Target, a YCII-related domain-containing protein from Chitinophaga: MKHLLIALLLFAGTAKNTQHMKAFVVLVKVPLTYTTEQAKAVNPQWEKAIADWKASGHYITSFAYPGESKVIAQQAETKNPAHPEDSNVTTQQATIENLKQVSSILLRAENIDEATILAQSCPILKYGGSVEIREIPKGEPAIFPPLQ

Starting design, a 71-residue minibinder: MDDLEILKKIMDMDNEELYNFFQENGLDVEELFQAALEAKNKGELTEDQFVRIKVQLLRYKVLAKRQAEQQ

The two are predicted to dock like this:
């Protein structure tokens, strides 16, 4: 980064900020013990967080998928038993360390540190949940409505 | 106005209020972020208040960029 700036020292400190916002996914995870009643009680806090993100232009969209999941994985000790149809496919909640992923939020931000700050508004963090933030390298998915 | 008063005041501002407040008082995002971190570490802000302030600072950055692009 600095090496490019050294080569272009003609605009030290006066360059207009032409950096486009990048796109990030926020993967929302809740405890396996998280109930429908808890989710319902938290909804107003979600509405506030989303409203704030919309007001500042950071919100793109979100999706919830709290239902059943299927996982396909190759086990290190995979076998071909007499009943092979179940060896690599299981019905389970997608879990990591007693958490299940239940939604995704798409945000715009200048960089991952700013996206992380925005993601701290996620109310499930106060209820034992977690969020994982990842940059979407190609930016906002083309199949969504354009940003207005 | 001291920094803690400023930090608490911006939490609930809408876009127009926030932009005007920063411009009229010559406020700086990085300086206020450091003040917010210090206040949180002293127990003068709750974690929720600290998160709220950080979100408002990012909101101002967007507003300032939009205004600069209109000029």
């Amino acid at each position: 980064m600095k090496h490019l700036l050294i080569a272009l020292l003609l605009f030290a400190g006066t360059a207009k900020n032409t950096q486009h916002m990048k796109a990030f996914v926020v993967l929302v995870k809740v405890p396996l013990t998280y109930t429908t009643e808890q989710a319902k009680a938290v909804n107003p806090q979600w509405e506030k967080a989303i409203a704030d993100w919309k007001a500042s232009g950071h919100y793109i969209t979100s999706f919830a998928y709290p239902g059943e999941s299927k996982v396909i994985a190759q086990q290190a000790e995979t076998k071909n038993p007499a009943h092979p149809e179940d060896s690599n496919v299981t019905t389970q909640q997608a879990t990591i360390e007693n958490l299940k992923q239940v939604s995704s939020i798409l945000l715009r931000a200048e960089n991952i540190d700013e996206a992380t700050i925005l993601a701290q508004s996620c109310p499930i963090l106060k209820y034992g949940g977690s969020v994982e933030i990842r940059e979407i390298p190609k930016g906002e998915p083309a199949i969504f409505p354009p940003l207005q | 106005m001291d920094d803690l008063e400023i930090l608490k005041k911006i939490m609930d501002m809408d876009n127009e209020e926030l932009y005007n407040f920063f411009q009229e008082n010559g406020l700086d995002v990085e300086e206020l972020f450091q003040a917010a971190l210090e206040a949180k570490n002293k127990g003068e802000l709750t974690e929720d208040q600290f998160v709220r302030i950080k979100v408002q600072l990012l909101r101002y950055k967007v507003l300032a960029k939009r205004q600069a692009e209109q000029q």

The site lay mainly on two helical stretches of the target, around D52 to S56 and E114 to S121, with E110 in a nearby loop. The binder met it chiefly through its fourth helix, where L58 rested on target E114, I117 and L118, and K61 and K65 paired with target E114 and E110. All structures and binding effects described here were computed, and none is an experimental finding. Every substitution was made in the binder and judged against the reference, the best design up to that point.

For the variant combining L58F and R66Y, the predicted strength of binding shrank. Binder L58 had sat against target I117 and L118, while R66 only grazed target A55 to G57. The variant could not be placed with confidence, so neither new aromatic ring could be singled out.

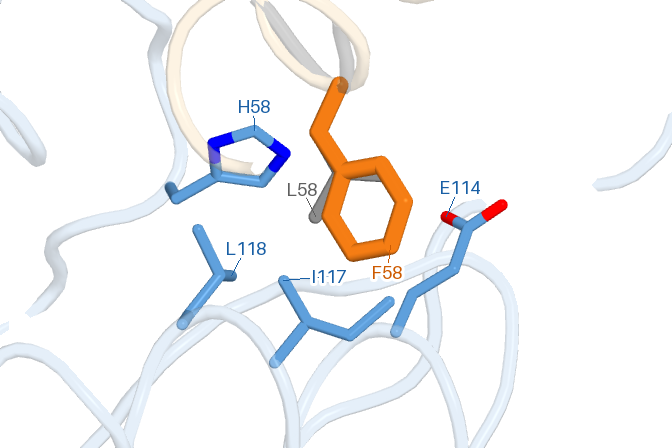
L58F overlaid on the earlier pose near target H58, E114, I117 and L118, with the old side chain gray, the new one orange and the target's residues blue. Here and below, any dashes link polar atoms that lie close in one sampled model; the text goes by what most predictions agree on, which may be fewer bonds.

With N15P, in the second helix, predicted affinity worsened. The asparagine had formed a hydrogen bond to the backbone of target A55, and the variant had no reliable pose. Proline cannot donate such a bond and may also have disturbed the helix.

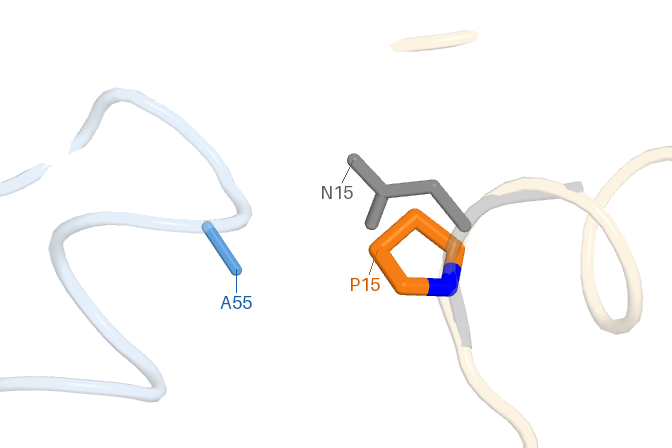
N15P overlaid on the earlier pose beside target A55.

The binder with E69Q was a stronger predicted hit than the reference, and replaced it. The glutamate, near the end of the fourth helix, had no steady partner, and in a shifted pose the glutamine merely brushed target N17. So light a contact explained little, although removing a negative charge may have suited a site with several acidic residues.

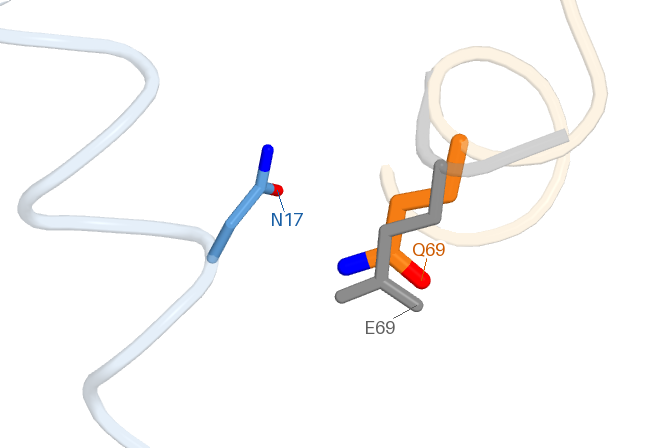
E69Q beside target N17.

The variant with R59I and K65R showed greatly reduced binding in the model. Binder R59 had formed a salt bridge with target D52 and leaned on S56, while K65 had paired with target E110. No dependable pose emerged, and the effects of the two substitutions could not be separated.

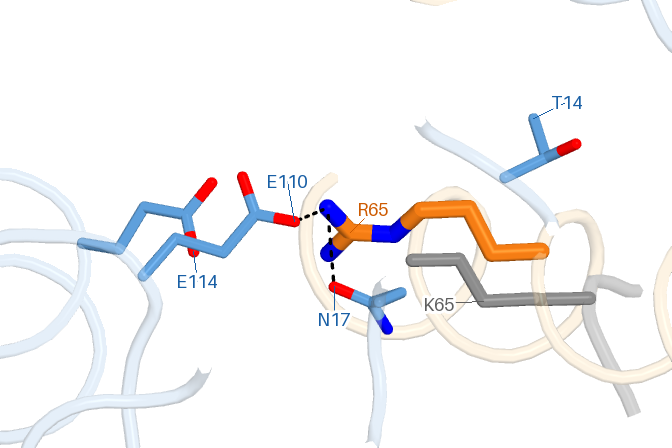
K65R with target T14, N17, E110 and E114.

When the binder carried L58V and V62G, its predicted affinity rose sharply, and this variant became the reference. Binder V58 kept the leucine's partners, target E114, I117 and L118, while G62, like the valine before it, barely reached target S56 and H58. The pose shifted, bringing binder V55 onto target I117, R59 against D52 and K61 into a further salt bridge with E110.

The move cost the bond from binder N15 to target A55 and the salt bridge from binder D48 to target K126, but relieved a like-charge encounter between binder R52 and target K48. Two smaller side chains on one helical face plausibly let the helix settle more closely, though neither could be credited alone.

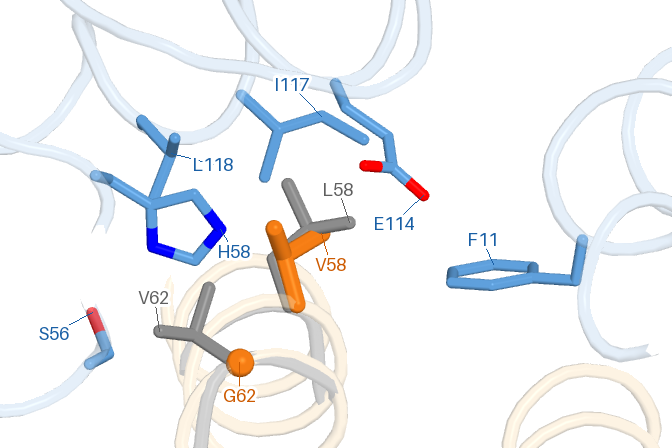
L58V and V62G near target F11, S56, H58, E114, I117 and L118, with the old binder laid onto the new pose.

For the K54R variant, the computed strength of binding fell. Lysine and arginine both lay against target I117 and carried the same charge, so the contacts did not account for the loss.

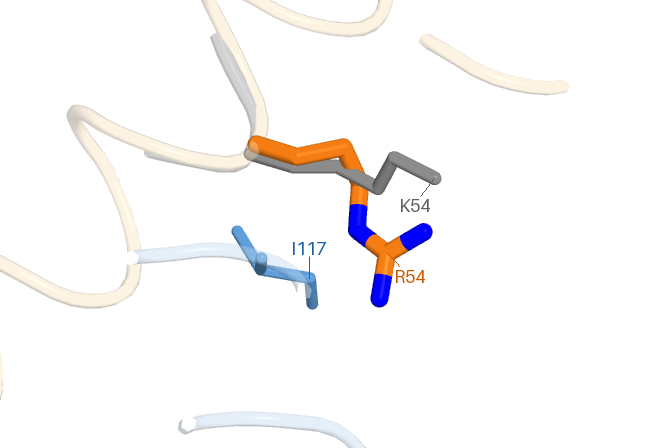
K54R beside target I117.

With R66Y alone, predicted affinity worsened. In the reference, binder R66 made hydrogen bonds to the backbone of target K54 and A55 and rested on S56 and G57. Tyrosine only skimmed target A55 and Q148, suggesting that its rigid ring fitted poorly where the target helix ends.

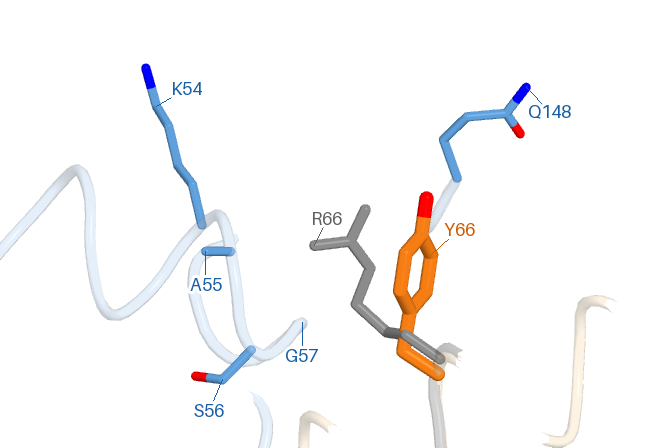
R66Y with target K54, A55, S56, G57 and Q148.

The binder with R59I alone was a stronger predicted hit and was carried forward. Isoleucine gave up the salt bridge to target D52 but packed against D52, S56 and L118, and binder N15 gained a hydrogen bond to D52. A branched hydrophobic side chain spanning both target helices was apparently worth more than the charge pair. The earlier failure alongside K65R could therefore have reflected either that substitution or the older reference.

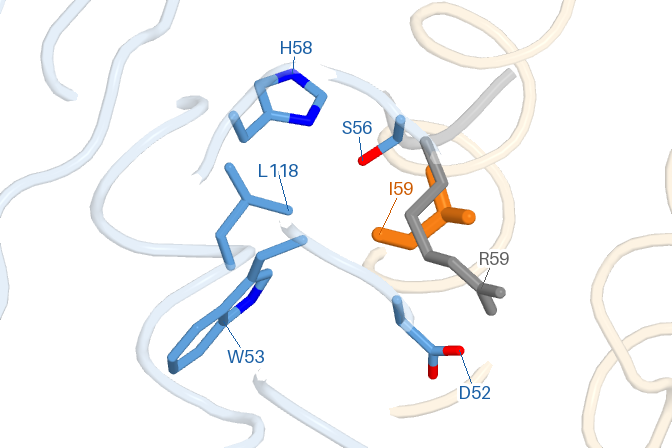
R59I among target D52, W53, S56, H58 and L118.

The variant with V55N and R66Y showed much weaker predicted binding. The pose moved, position 55 exchanged its packing on target I117 for a hydrogen bond to S121, and position 66 lost all steady contact. R66Y had already been unfavorable by itself, and the larger loss here suggested, without proving, a further cost from placing a small polar residue beside I117.

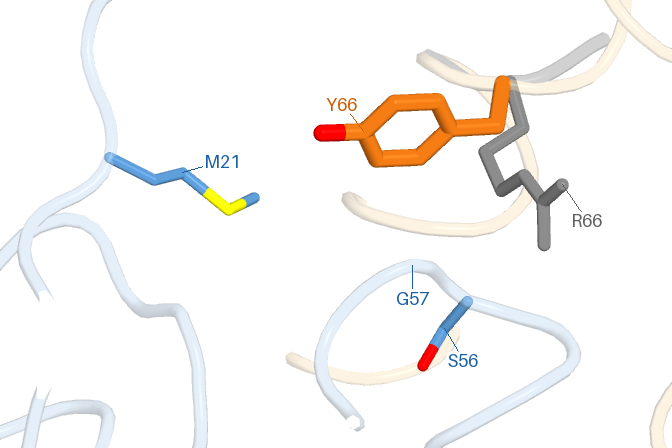
R66Y near target M21, S56 and G57, with the old binder laid onto the new pose.

When the binder carried V51I, its predicted affinity held steady, and the reference was kept. Both side chains lay on target Q120, and the extra carbon found no new partner.

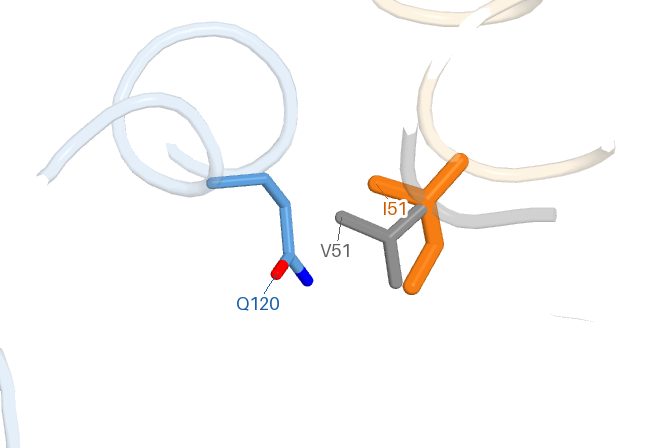
V51I beside target Q120.

For the variant with L63R and Q69V, the modelled strength of binding stayed about the same. Arginine touched target A55 and S56 more lightly than leucine had, and valine lost the faint contact with target N17. In the shifted pose, binder N15 met target A55 and binder I59 reached target W53, which may have compensated. Neither substitution was retained.

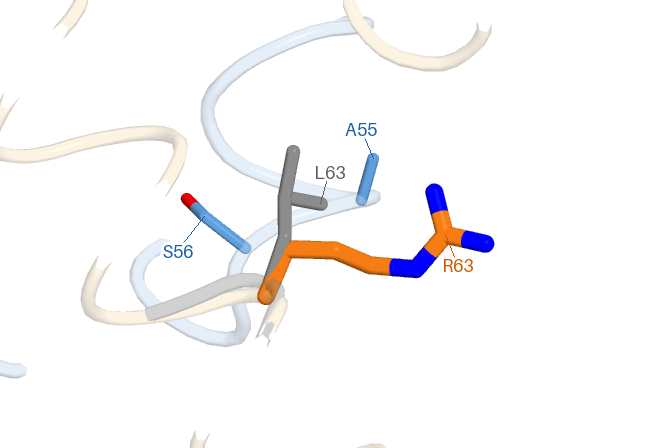
L63R near target A55 and S56, with the old binder laid onto the new pose.

With I59A, predicted affinity worsened. Alanine barely reached target S56 and H58, where isoleucine had spanned D52, S56 and L118, and binder L63 came away from target A55. New contacts from binder N15 and R66 to target A55, and from K65 to target M21, did not make up the difference. Position 59 seemed to need hydrophobic bulk, beyond the mere absence of charge.

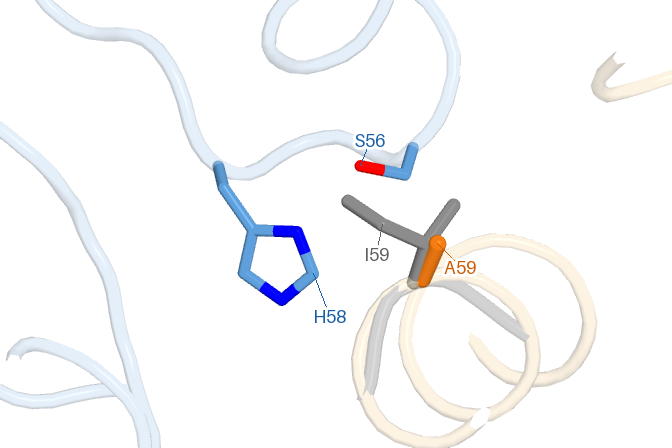
I59A near target S56 and H58, with the old binder laid onto the new pose.

The binder with R66L was predicted to be comparable to the reference, which stayed in place. The pose shifted, and leucine remained on target S56 without the arginine's hydrogen bonds to the target backbone. Those bonds thus appeared dispensable, and the penalty for tyrosine more likely came from its shape or lost packing.

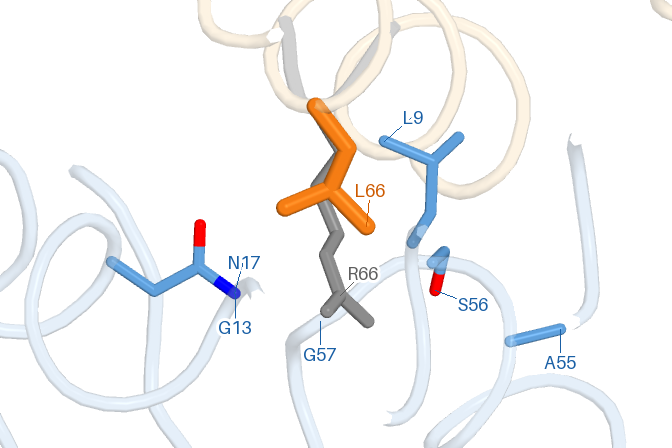
R66L with target L9, G13, N17, A55, S56 and G57, the old binder laid onto the new pose.

The variant with K54R and V58A showed greatly reduced binding in the model. Position 54 still lay on target I117, but A58 touched only target L118, losing E114 and I117. K54R had been unfavorable alone on an earlier reference, and an underfilled contact at position 58 probably deepened the loss.

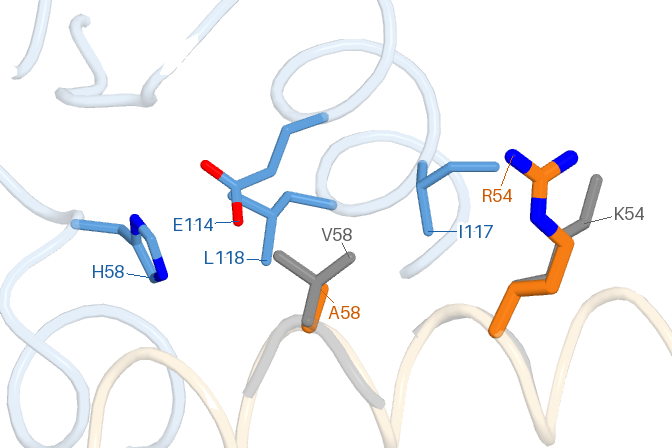
V58A and K54R with target H58, E114, I117 and L118.

When the binder carried V55Y, its predicted affinity was essentially unchanged, and valine was retained. Tyrosine kept the contact with target I117, extended to L118 and S121, and formed a hydrogen bond to target D52. There was evidently room for a ring, but the additional contacts brought no net gain.

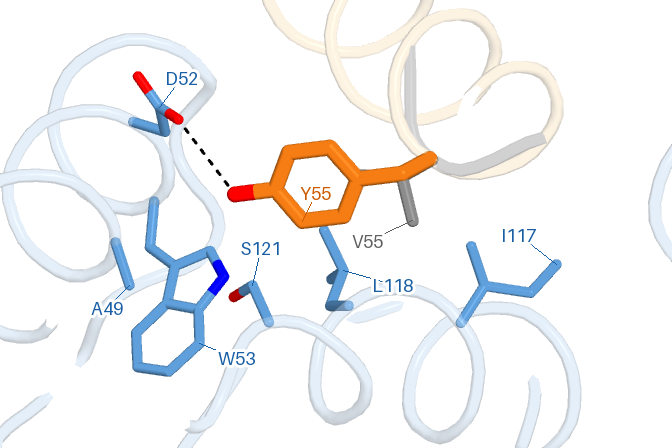
V55Y among target A49, D52, W53, I117, L118 and S121, with the old binder laid onto the new pose.

For the variant with L63I and Q69R, the computed strength of binding remained similar, and the reference stood. Isoleucine held target S56 but not A55, arginine grazed target L147 and Q148 instead of N17, and binder I59 lost target L118. Positions 63 and 69 again appeared tolerant.

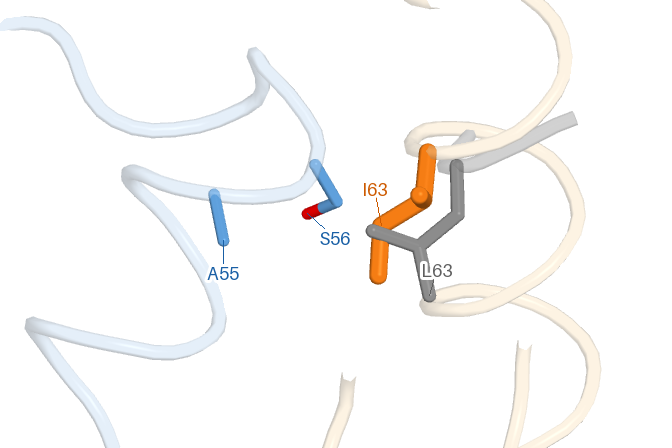
L63I beside target A55 and S56.

With V58L, which restored the starting residue, predicted affinity worsened. Leucine met the same target residues as valine, E114, I117 and L118, but binder I59 no longer reached L118. The longer side chain may have held the helix slightly away, and this single reversal supported a contribution from valine to the earlier joint gain with V62G.

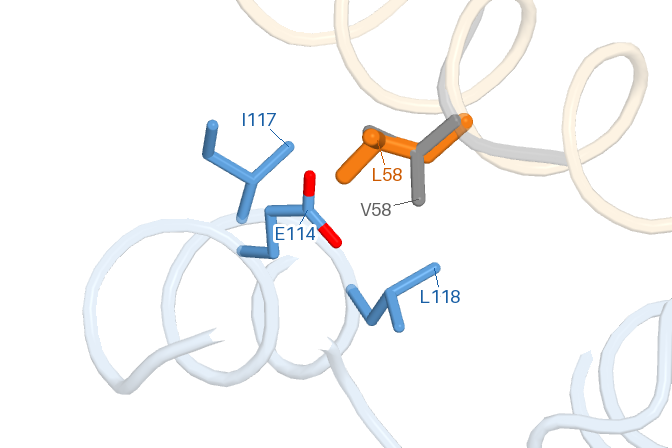
V58L against target E114, I117 and L118, with the old binder laid onto the new pose.

The best design overall carried L58V, R59I, V62G and E69Q. It was predicted to bind far better than the starting design, with a confidently modelled interface.

Final design: MDDLEILKKIMDMDNEELYNFFQENGLDVEELFQAALEAKNKGELTEDQFVRIKVQLVIYKGLAKRQAQQQ

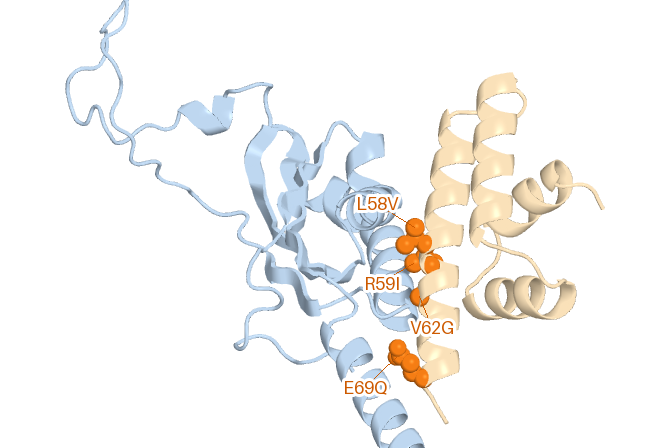
The final complex, with the target pale blue, the binder pale orange and the side chains that differ from the start shown as orange spheres.

The predictions favored a compact hydrophobic center on the binder's fourth helix: valine at 58 against target E114, I117 and L118, isoleucine at 59 across target D52, S56 and L118, and valine or tyrosine at 55 on target I117. Glycine at 62 accompanied this arrangement but was never tested alone. Around the center, the favored design kept binder K54 on target I117, K61 and K65 paired with the target's acidic E110 and E114, and N15 bonded to target D52. Position 66 accepted arginine or leucine on target S56, positions 51 and 63 allowed some variation, and glutamine was preferred to glutamate at 69.

The predictions argued against leucine at 58, alanine or arginine at 59, arginine at 54, tyrosine at 66 and proline at 15. Phenylalanine or alanine at 58, asparagine at 55 and arginine at 65 were also suspect, though each appeared only alongside another substitution. At this site, the models favored closely fitted side chains of moderate size over additional contacts or salt bridges.